Tuning a nanobody against a Chryseobacterium DUF7683 protein

The starting design was a 118-residue nanobody, modelled with all three CDR loops and part of its framework resting against a DUF7683 domain-containing protein from Chryseobacterium. All structures and binding outcomes here were computed, and none has been measured.

The target sequence, possibly one domain of the protein: MKIVRVIEEFRKEDDYLVKEYILNIDPEKILATLDDLILSDDDYPDEIYDSYFLSKSQLKKLVPFMTEGINPNMDKFIYQLSCYEDNG

The starting nanobody: QVQLVESGGGLVQAGGSLRLSCVVSGSYGIPDKMGWYRQAPGKQRELVAAIYRRGLPRYVDSVKGRFTISKDNAKKTVYLQMNSLKPEDTADYFCNLKFLLSGLGDVWGQGTQVTVSS

Structure prediction before any mutation:
């Protein structure tokens, strides 16, 4: 099982997913990088499977782990840290 | 506004099976997570199974291989197939939908009782 971690970009007006940005990061590094991240009660530190809103500050901290650049627009978009399973 | 109606609970002998359903009605956005929780008398509510928006399922260790969560988006229904039931699975089972993007927060059903006799 391979987990792909992403930043998801949603349009605020209709919550449409317009883009995702691949992250090369694991749960340990997520927690070290986002030291203000509060996990859902049922999410484990070695998994981090839930979705979490990202502030502009948090997005900036994740830039070193991204495979492509991001130009955030917090006025028009909502950003979430998320993941999915990739089977190949 | 958003309502969750659970069904499918009941009394079953150990080793038996039940299928829980959670029908979602009303006006709502896209949920980020859908799940089943349970609470036994005198215990705290615990996660049983969840399915995330992108389809990733998650199970508590005690139910892995026995329980399966699934969803049917067309019917707006979340299912929990419970096989090889044990007396320790006896609890109230609650459906939960988490709406972060739309801002509705957590929505809970009223629960359905599952009783597993030995």
């Amino acid at each position: 099982m391979k987990i792909v971690r992403v930043i998801e970009e949603f349009r605020k007006e209709d919550d449409y997913l317009v883009k995702e940005y691949i992250l090369n990061i694991d749960p340990e590094k997520i927690l070290a990088t986002l030291d203000d991240l509060i996990l859902s009660d049922d999410d484990y530190p070695d998994e981090i499977y839930d979705s979490y809103f990202l502030s502009k500050s948090q997005l900036k901290k994740l830039v070193p782990f991204m495979t492509e650049g991001i130009n955030p627009n917090m006025d028009k978009f909502i950003y979430q840290l998320s993941c999915y399973e990739d089977n190949g | 506004q958003v309502q969750l109606v659970e069904s499918g609970g009941g009394l079953v002998q150990a080793g038996g099976s039940l299928r829980l359903s959670c029908v979602v009605s009303g006006s709502y956005g896209i949920p980020d997570k859908m799940g089943w929780y349970r609470q036994a008398p005198g215990k705290q509510r615990e996660l049983v199974a969840a399915i995330y928006r992108r389809g990733l399922p998650r199970y508590v260790d005690s139910v892995k291989g026995r329980f399966t969560i699934s969803k049917d988006n067309a019917k707006k229904t979340v299912y929990l197939q419970m096989n090889s039931l044990k007396p320790e699975d006896t609890a109230d089972y609650f459906c939960n939908l988490k709406f972060l993007l739309s801002g509705l927060g957590d929505v809970w059903g009223q629960g359905t009782q599952v009783t597993v006799s030995s």

Numbering runs sequentially along each chain and follows no antibody scheme. The nanobody met an acidic surface with positive charges: its K33 paired with target D42 and D50, K98 with D50, R53 with E8, R54 with E8 and E20, and R58 with D43 and E47. In CDR3, L100 rested on target F53, while L101 lay against target F10, D15 and I78. Each design was built on the current lead, the best so far, and compared with it. Changes always refer to binder residues.

With P57T, predicted binding went up sharply, and this design became the current lead. Neither proline nor threonine at this CDR2 position kept in contact with the target. Elsewhere, binder Y52 gained a hydrogen bond to target D50, binder K33 and R58 settled against target D50 and E47 respectively, and binder R53 lost its hydrogen bond to target Q80. Removing proline's backbone constraint may have let the loop sit more comfortably.

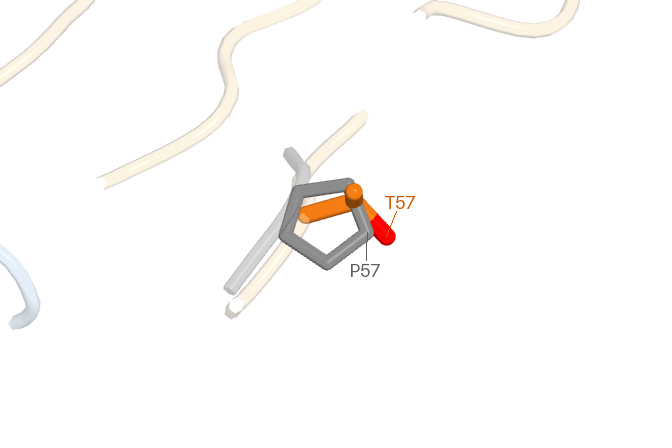
P57T is shown with the old side chain in gray and the new in orange, with no target residue (blue in the close-ups) near enough to draw. The close-ups each come from a single predicted structure, whose polar contacts are dashed; a bond that most other predictions lack is treated as absent in the text.

After R58S, the nanobody was expected to bind about as before, so the lead stood. This CDR2 arginine had touched target Y44, E47, Y49 and the backbone of D42, whereas serine reached only Y49. The arginine's contacts, including its salt bridge to E47, apparently brought little net benefit.

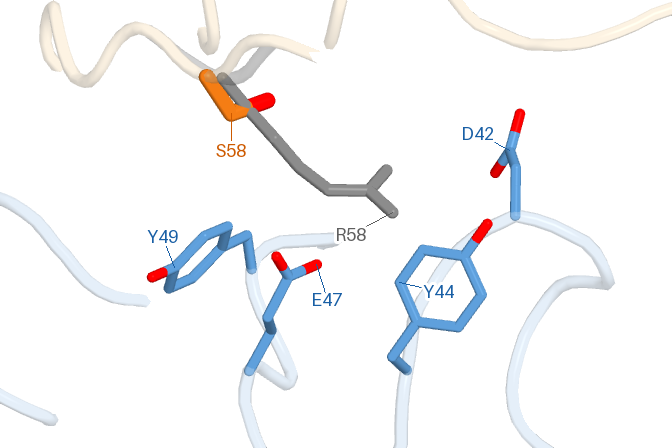
R58S is shown with target D42, Y44, E47 and Y49.

L100R+L101N was a predicted step back from the current lead. In CDR3, R100 gave up leucine's contact with target S51, kept F53, and reached F10, Q80 and D15, forming a salt bridge with the last. N101 lost leucine's contacts with target F10 and Q80. The new charge pair may not have repaid the lost packing, though the two changes cannot be judged separately.

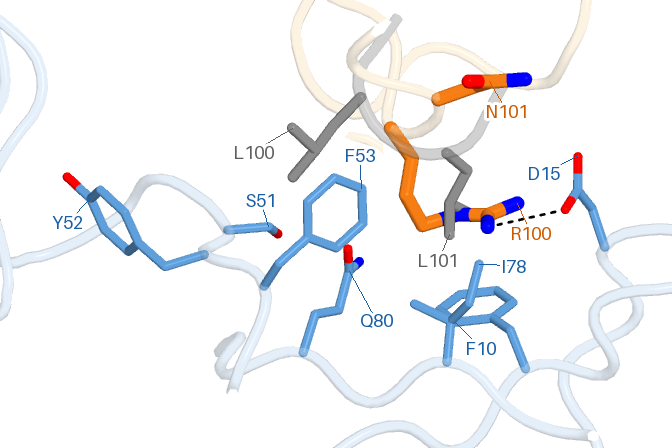
L100R+L101N is shown with target F10, D15, S51, F53 and Q80.

Computed affinity following S102L turned out lower. Serine and leucine alike only grazed target D15 from this CDR3 position, so the larger, greasier side chain found nothing new to cover. Farther away, binder R58 lost packing against target Y44 and E47 but paired with D43. These contacts did not clearly explain the decline.

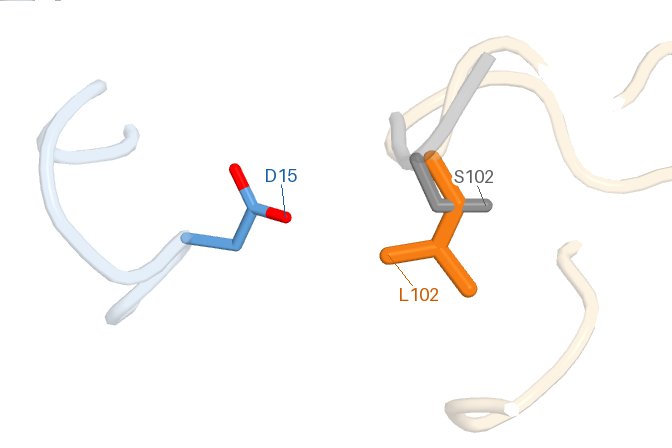
S102L is shown beside target D15.

The M34E+R58N mutant was predicted to bind more tightly than the current lead, and replaced it. Position 34, in CDR1, made no lasting target contact before or after. N58 stayed against target Y49, let go of D42 and Y44, and exchanged the E47 salt bridge for a hydrogen bond. Binder R53 regained its hydrogen bond to target Q80, while binder Y52 lost its own to target D50. A compact polar residue seemed adequate at 58, but either change could have supplied the gain.

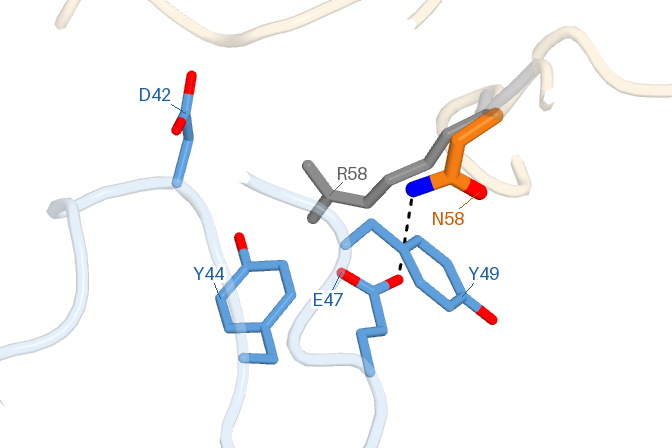
R58N is shown with target D42, Y44, E47 and Y49.

With L101D+S102R, modelled binding went down steeply. R102 turned a glancing contact with target D15 into a salt bridge, but D101 left leucine's place on target F10, D15 and I78 and touched F53 instead. Binder L100 also shifted off target S51. A short acid probably suited this patch poorly, since it offered hydrophobic surface and another negative charge.

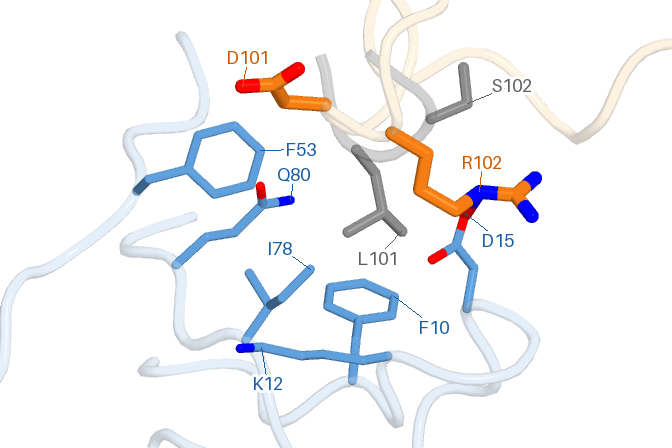
L101D+S102R is shown with target F10, D15, F53 and I78.

After Y52W+R54P, the nanobody was predicted to bind far more loosely. In the lead's CDR2, Y52 had rested on target Y49 and D50, and R54 had paired with target E8 and E20 while lying against Y84. The variant could not be placed reliably, leaving its contacts unknown. Lost charge, a constrained backbone or tryptophan's bulk could each have contributed.

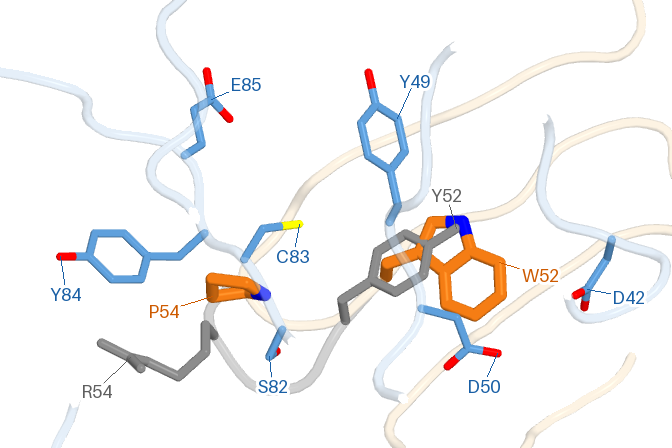
Y52W+R54P is shown with target D42, Y49, D50 and Y84.

L101T came out as a computed regression from the current lead. Threonine still touched target D15 and made a hydrogen bond to Q80, but lost leucine's contacts with F10 and I78. Binder R53 meanwhile lost its bond to target Q80. The side chain was probably too short to cover the hydrophobic part of the patch.

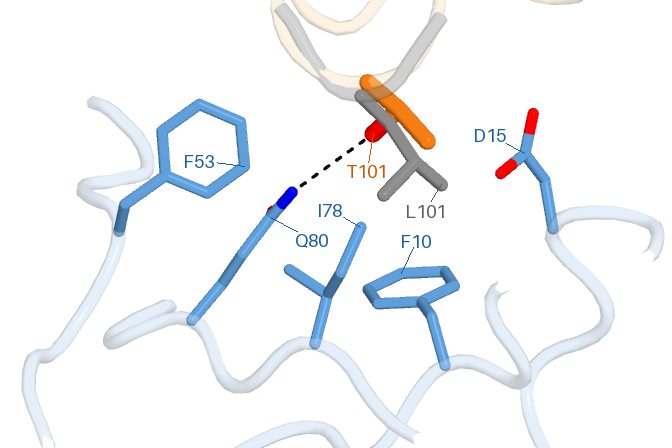
L101T is shown with target F10, D15, I78 and Q80.

Predicted affinity following L101R turned out higher, making this the current lead. Arginine preserved leucine's packing against target F10, D15 and I78, and added a salt bridge to D15 and a hydrogen bond to Q80. Binder D32 also engaged target S51 and Q80, although binder R53 released Q80. Arginine seemed to satisfy both sides of this mixed patch, with a long carbon chain for packing and a charged tip for the polar residues.

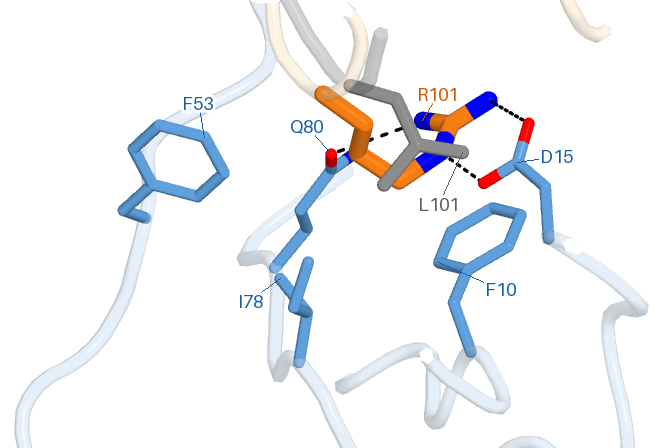
L101R is shown with target F10, D15, I78 and Q80.

The R54S mutant was expected to hold the target less tightly than the current lead. Serine stayed against target Y84 and found a hydrogen bond to the backbone of C83, but the salt bridges to E8 and E20 disappeared. Unlike the arginine at binder position 58, this one appeared to earn its place.

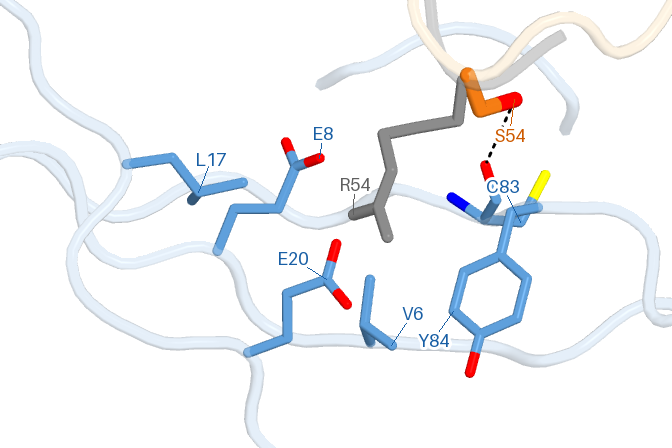
R54S is shown with target E8, E20, C83 and Y84.

With R54K+L100A, predicted binding fell a long way. Lysine preserved arginine's salt bridges to target E8 and E20 and its contact with Y84. Alanine merely brushed target F53 and Q80, where leucine had sat against target S51, Y52 and F53. Lost packing was a plausible cause, although a cost from the lysine could not be excluded.

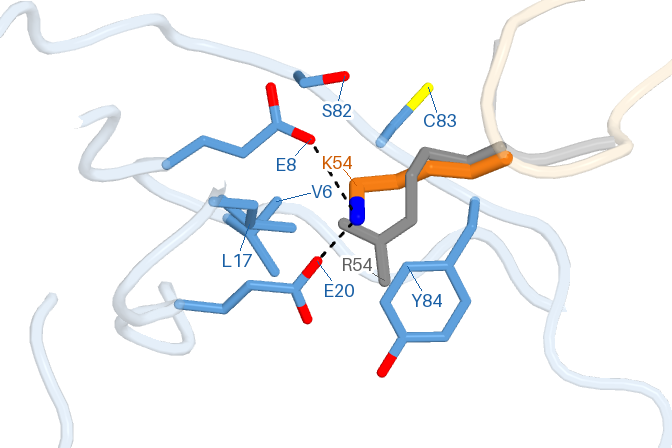
R54K is shown with target E8, E20 and Y84.

After K33Y, the modelled nanobody bound much more weakly. This CDR1 lysine had formed salt bridges with target D42 and D50, while tyrosine only leaned on D42. The binder's framework residue Y37 also moved from target D42 to D41. As a lone change, this was good evidence that the two aspartates favored a positive charge between them.

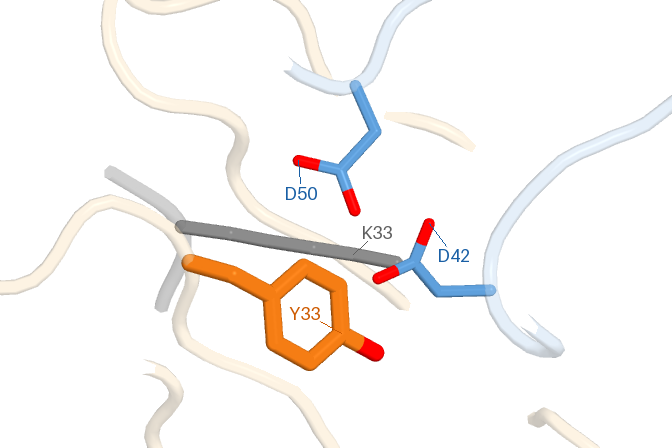
K33Y is shown with target D42 and D50.

L100A+R101K was a large predicted setback against the current lead. Alanine again lost most of leucine's packing. K101 still lay against target F10, D15 and Q80 and reached F53, but lacked arginine's salt bridge, hydrogen bond and contact with I78. Keeping the charge did not keep the interactions, though how much each change cost remained unclear.

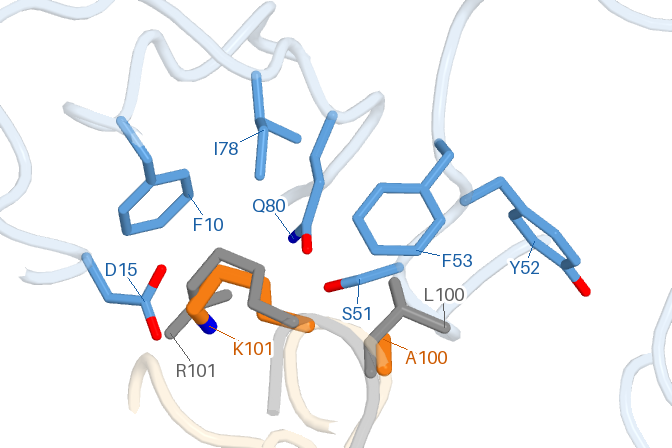
L100A+R101K is shown with target F10, D15, S51, Y52, F53, I78 and Q80.

Computed affinity following Y52P+L100I turned out far lower. The changes removed the binder's ring from target Y49 and D50 and reshaped the side chain that had covered target S51, Y52 and F53. No dependable binding arrangement emerged, so a proline-distorted CDR2 was only one possible explanation.

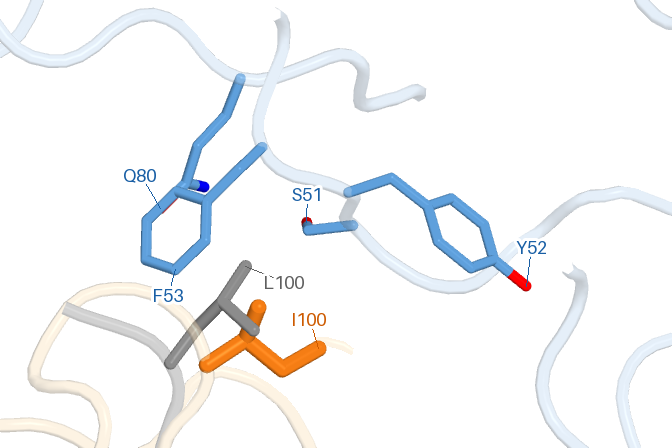
L100I is overlaid on the earlier design's pose, with target S51, Y52, F53 and Q80.

The R53W+L100I mutant was predicted to bind far less tightly than the current lead. In CDR2, tryptophan kept contact with target F10 and added L17, but replaced the E8 salt bridge with a hydrogen bond. I100 held target S51 and F53 while losing target Y52, and binder R101 lost its contact with target I78 and its hydrogen bond to Q80. Both lost charge and altered shape may have mattered.

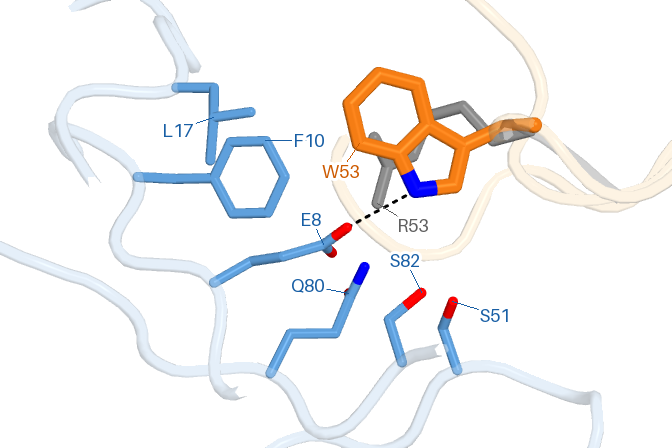
R53W is shown with target E8, F10 and L17.

With D32I+Y52R, expected binding dropped heavily. In CDR1, isoleucine lost aspartate's hydrogen bond to target Q80 and scarcely reached S51. R52 kept tyrosine's contacts with target Y49 and D50 and added a salt bridge to D50, while binder R54 lost its pairing with target E8. Even on this acidic surface, added positive charge did not seem to offset the losses around it.

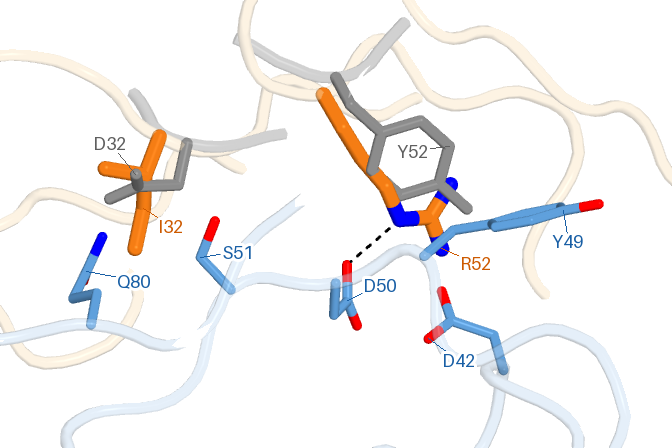
D32I+Y52R is shown with target Y49, D50, S51 and Q80.

After D32H+L56Y, the nanobody was predicted to bind much more loosely. Binder D32 had engaged target S51 and Q80, and L56, in CDR2, had nestled against target I3 and Y49. The larger rings may have fitted poorly, but the variant's placement was too uncertain to tell.

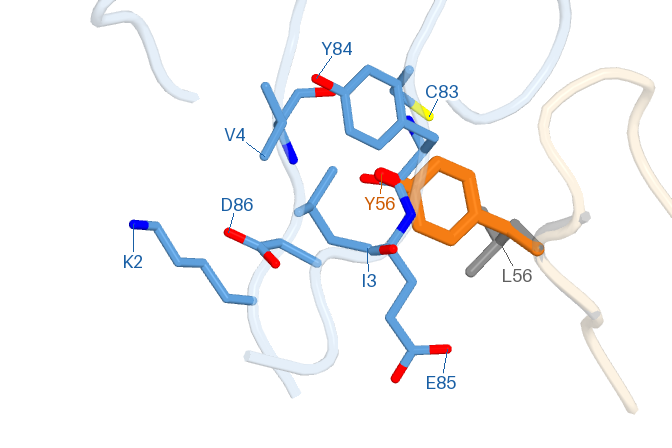
L56Y is overlaid on the earlier design's pose, with target I3, C83, Y84 and E85.

The best design overall carried M34E+P57T+R58N+L101R. It was predicted to bind far better than the starting nanobody, and its interface was modelled with confidence.

Its sequence: QVQLVESGGGLVQAGGSLRLSCVVSGSYGIPDKEGWYRQAPGKQRELVAAIYRRGLTNYVDSVKGRFTISKDNAKKTVYLQMNSLKPEDTADYFCNLKFLRSGLGDVWGQGTQVTVSS

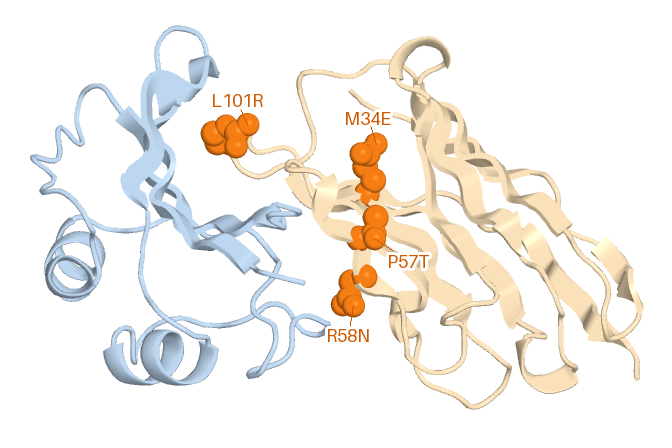
The final complex is shown with the target in pale blue, the binder in pale orange and the side chains that differ from the start as orange spheres.

For this target, the predictions favored positive charge in particular places: binder K33 between target D42 and D50, R54 at target E8 and E20, and R101 reaching across target F10 and I78 to D15 and Q80. Single changes supported each of these. Binder R53 and K98 also paired with target acids, though neither was tested alone.

Around those charges, the favored design kept tyrosine at binder position 52 and leucines at 56 and 100 for packing, and aspartate at 32 for hydrogen bonding, preferences drawn only from paired changes. Threonine was much preferred to proline at 57, and 58 needed no charge. The predictions argued against neutralizing 33 or 54, placing short polar residues at 101, or putting leucine at 102, and more tentatively against shrinking 100 or introducing proline into CDR2. A new salt bridge looked most useful when the existing packing survived alongside it.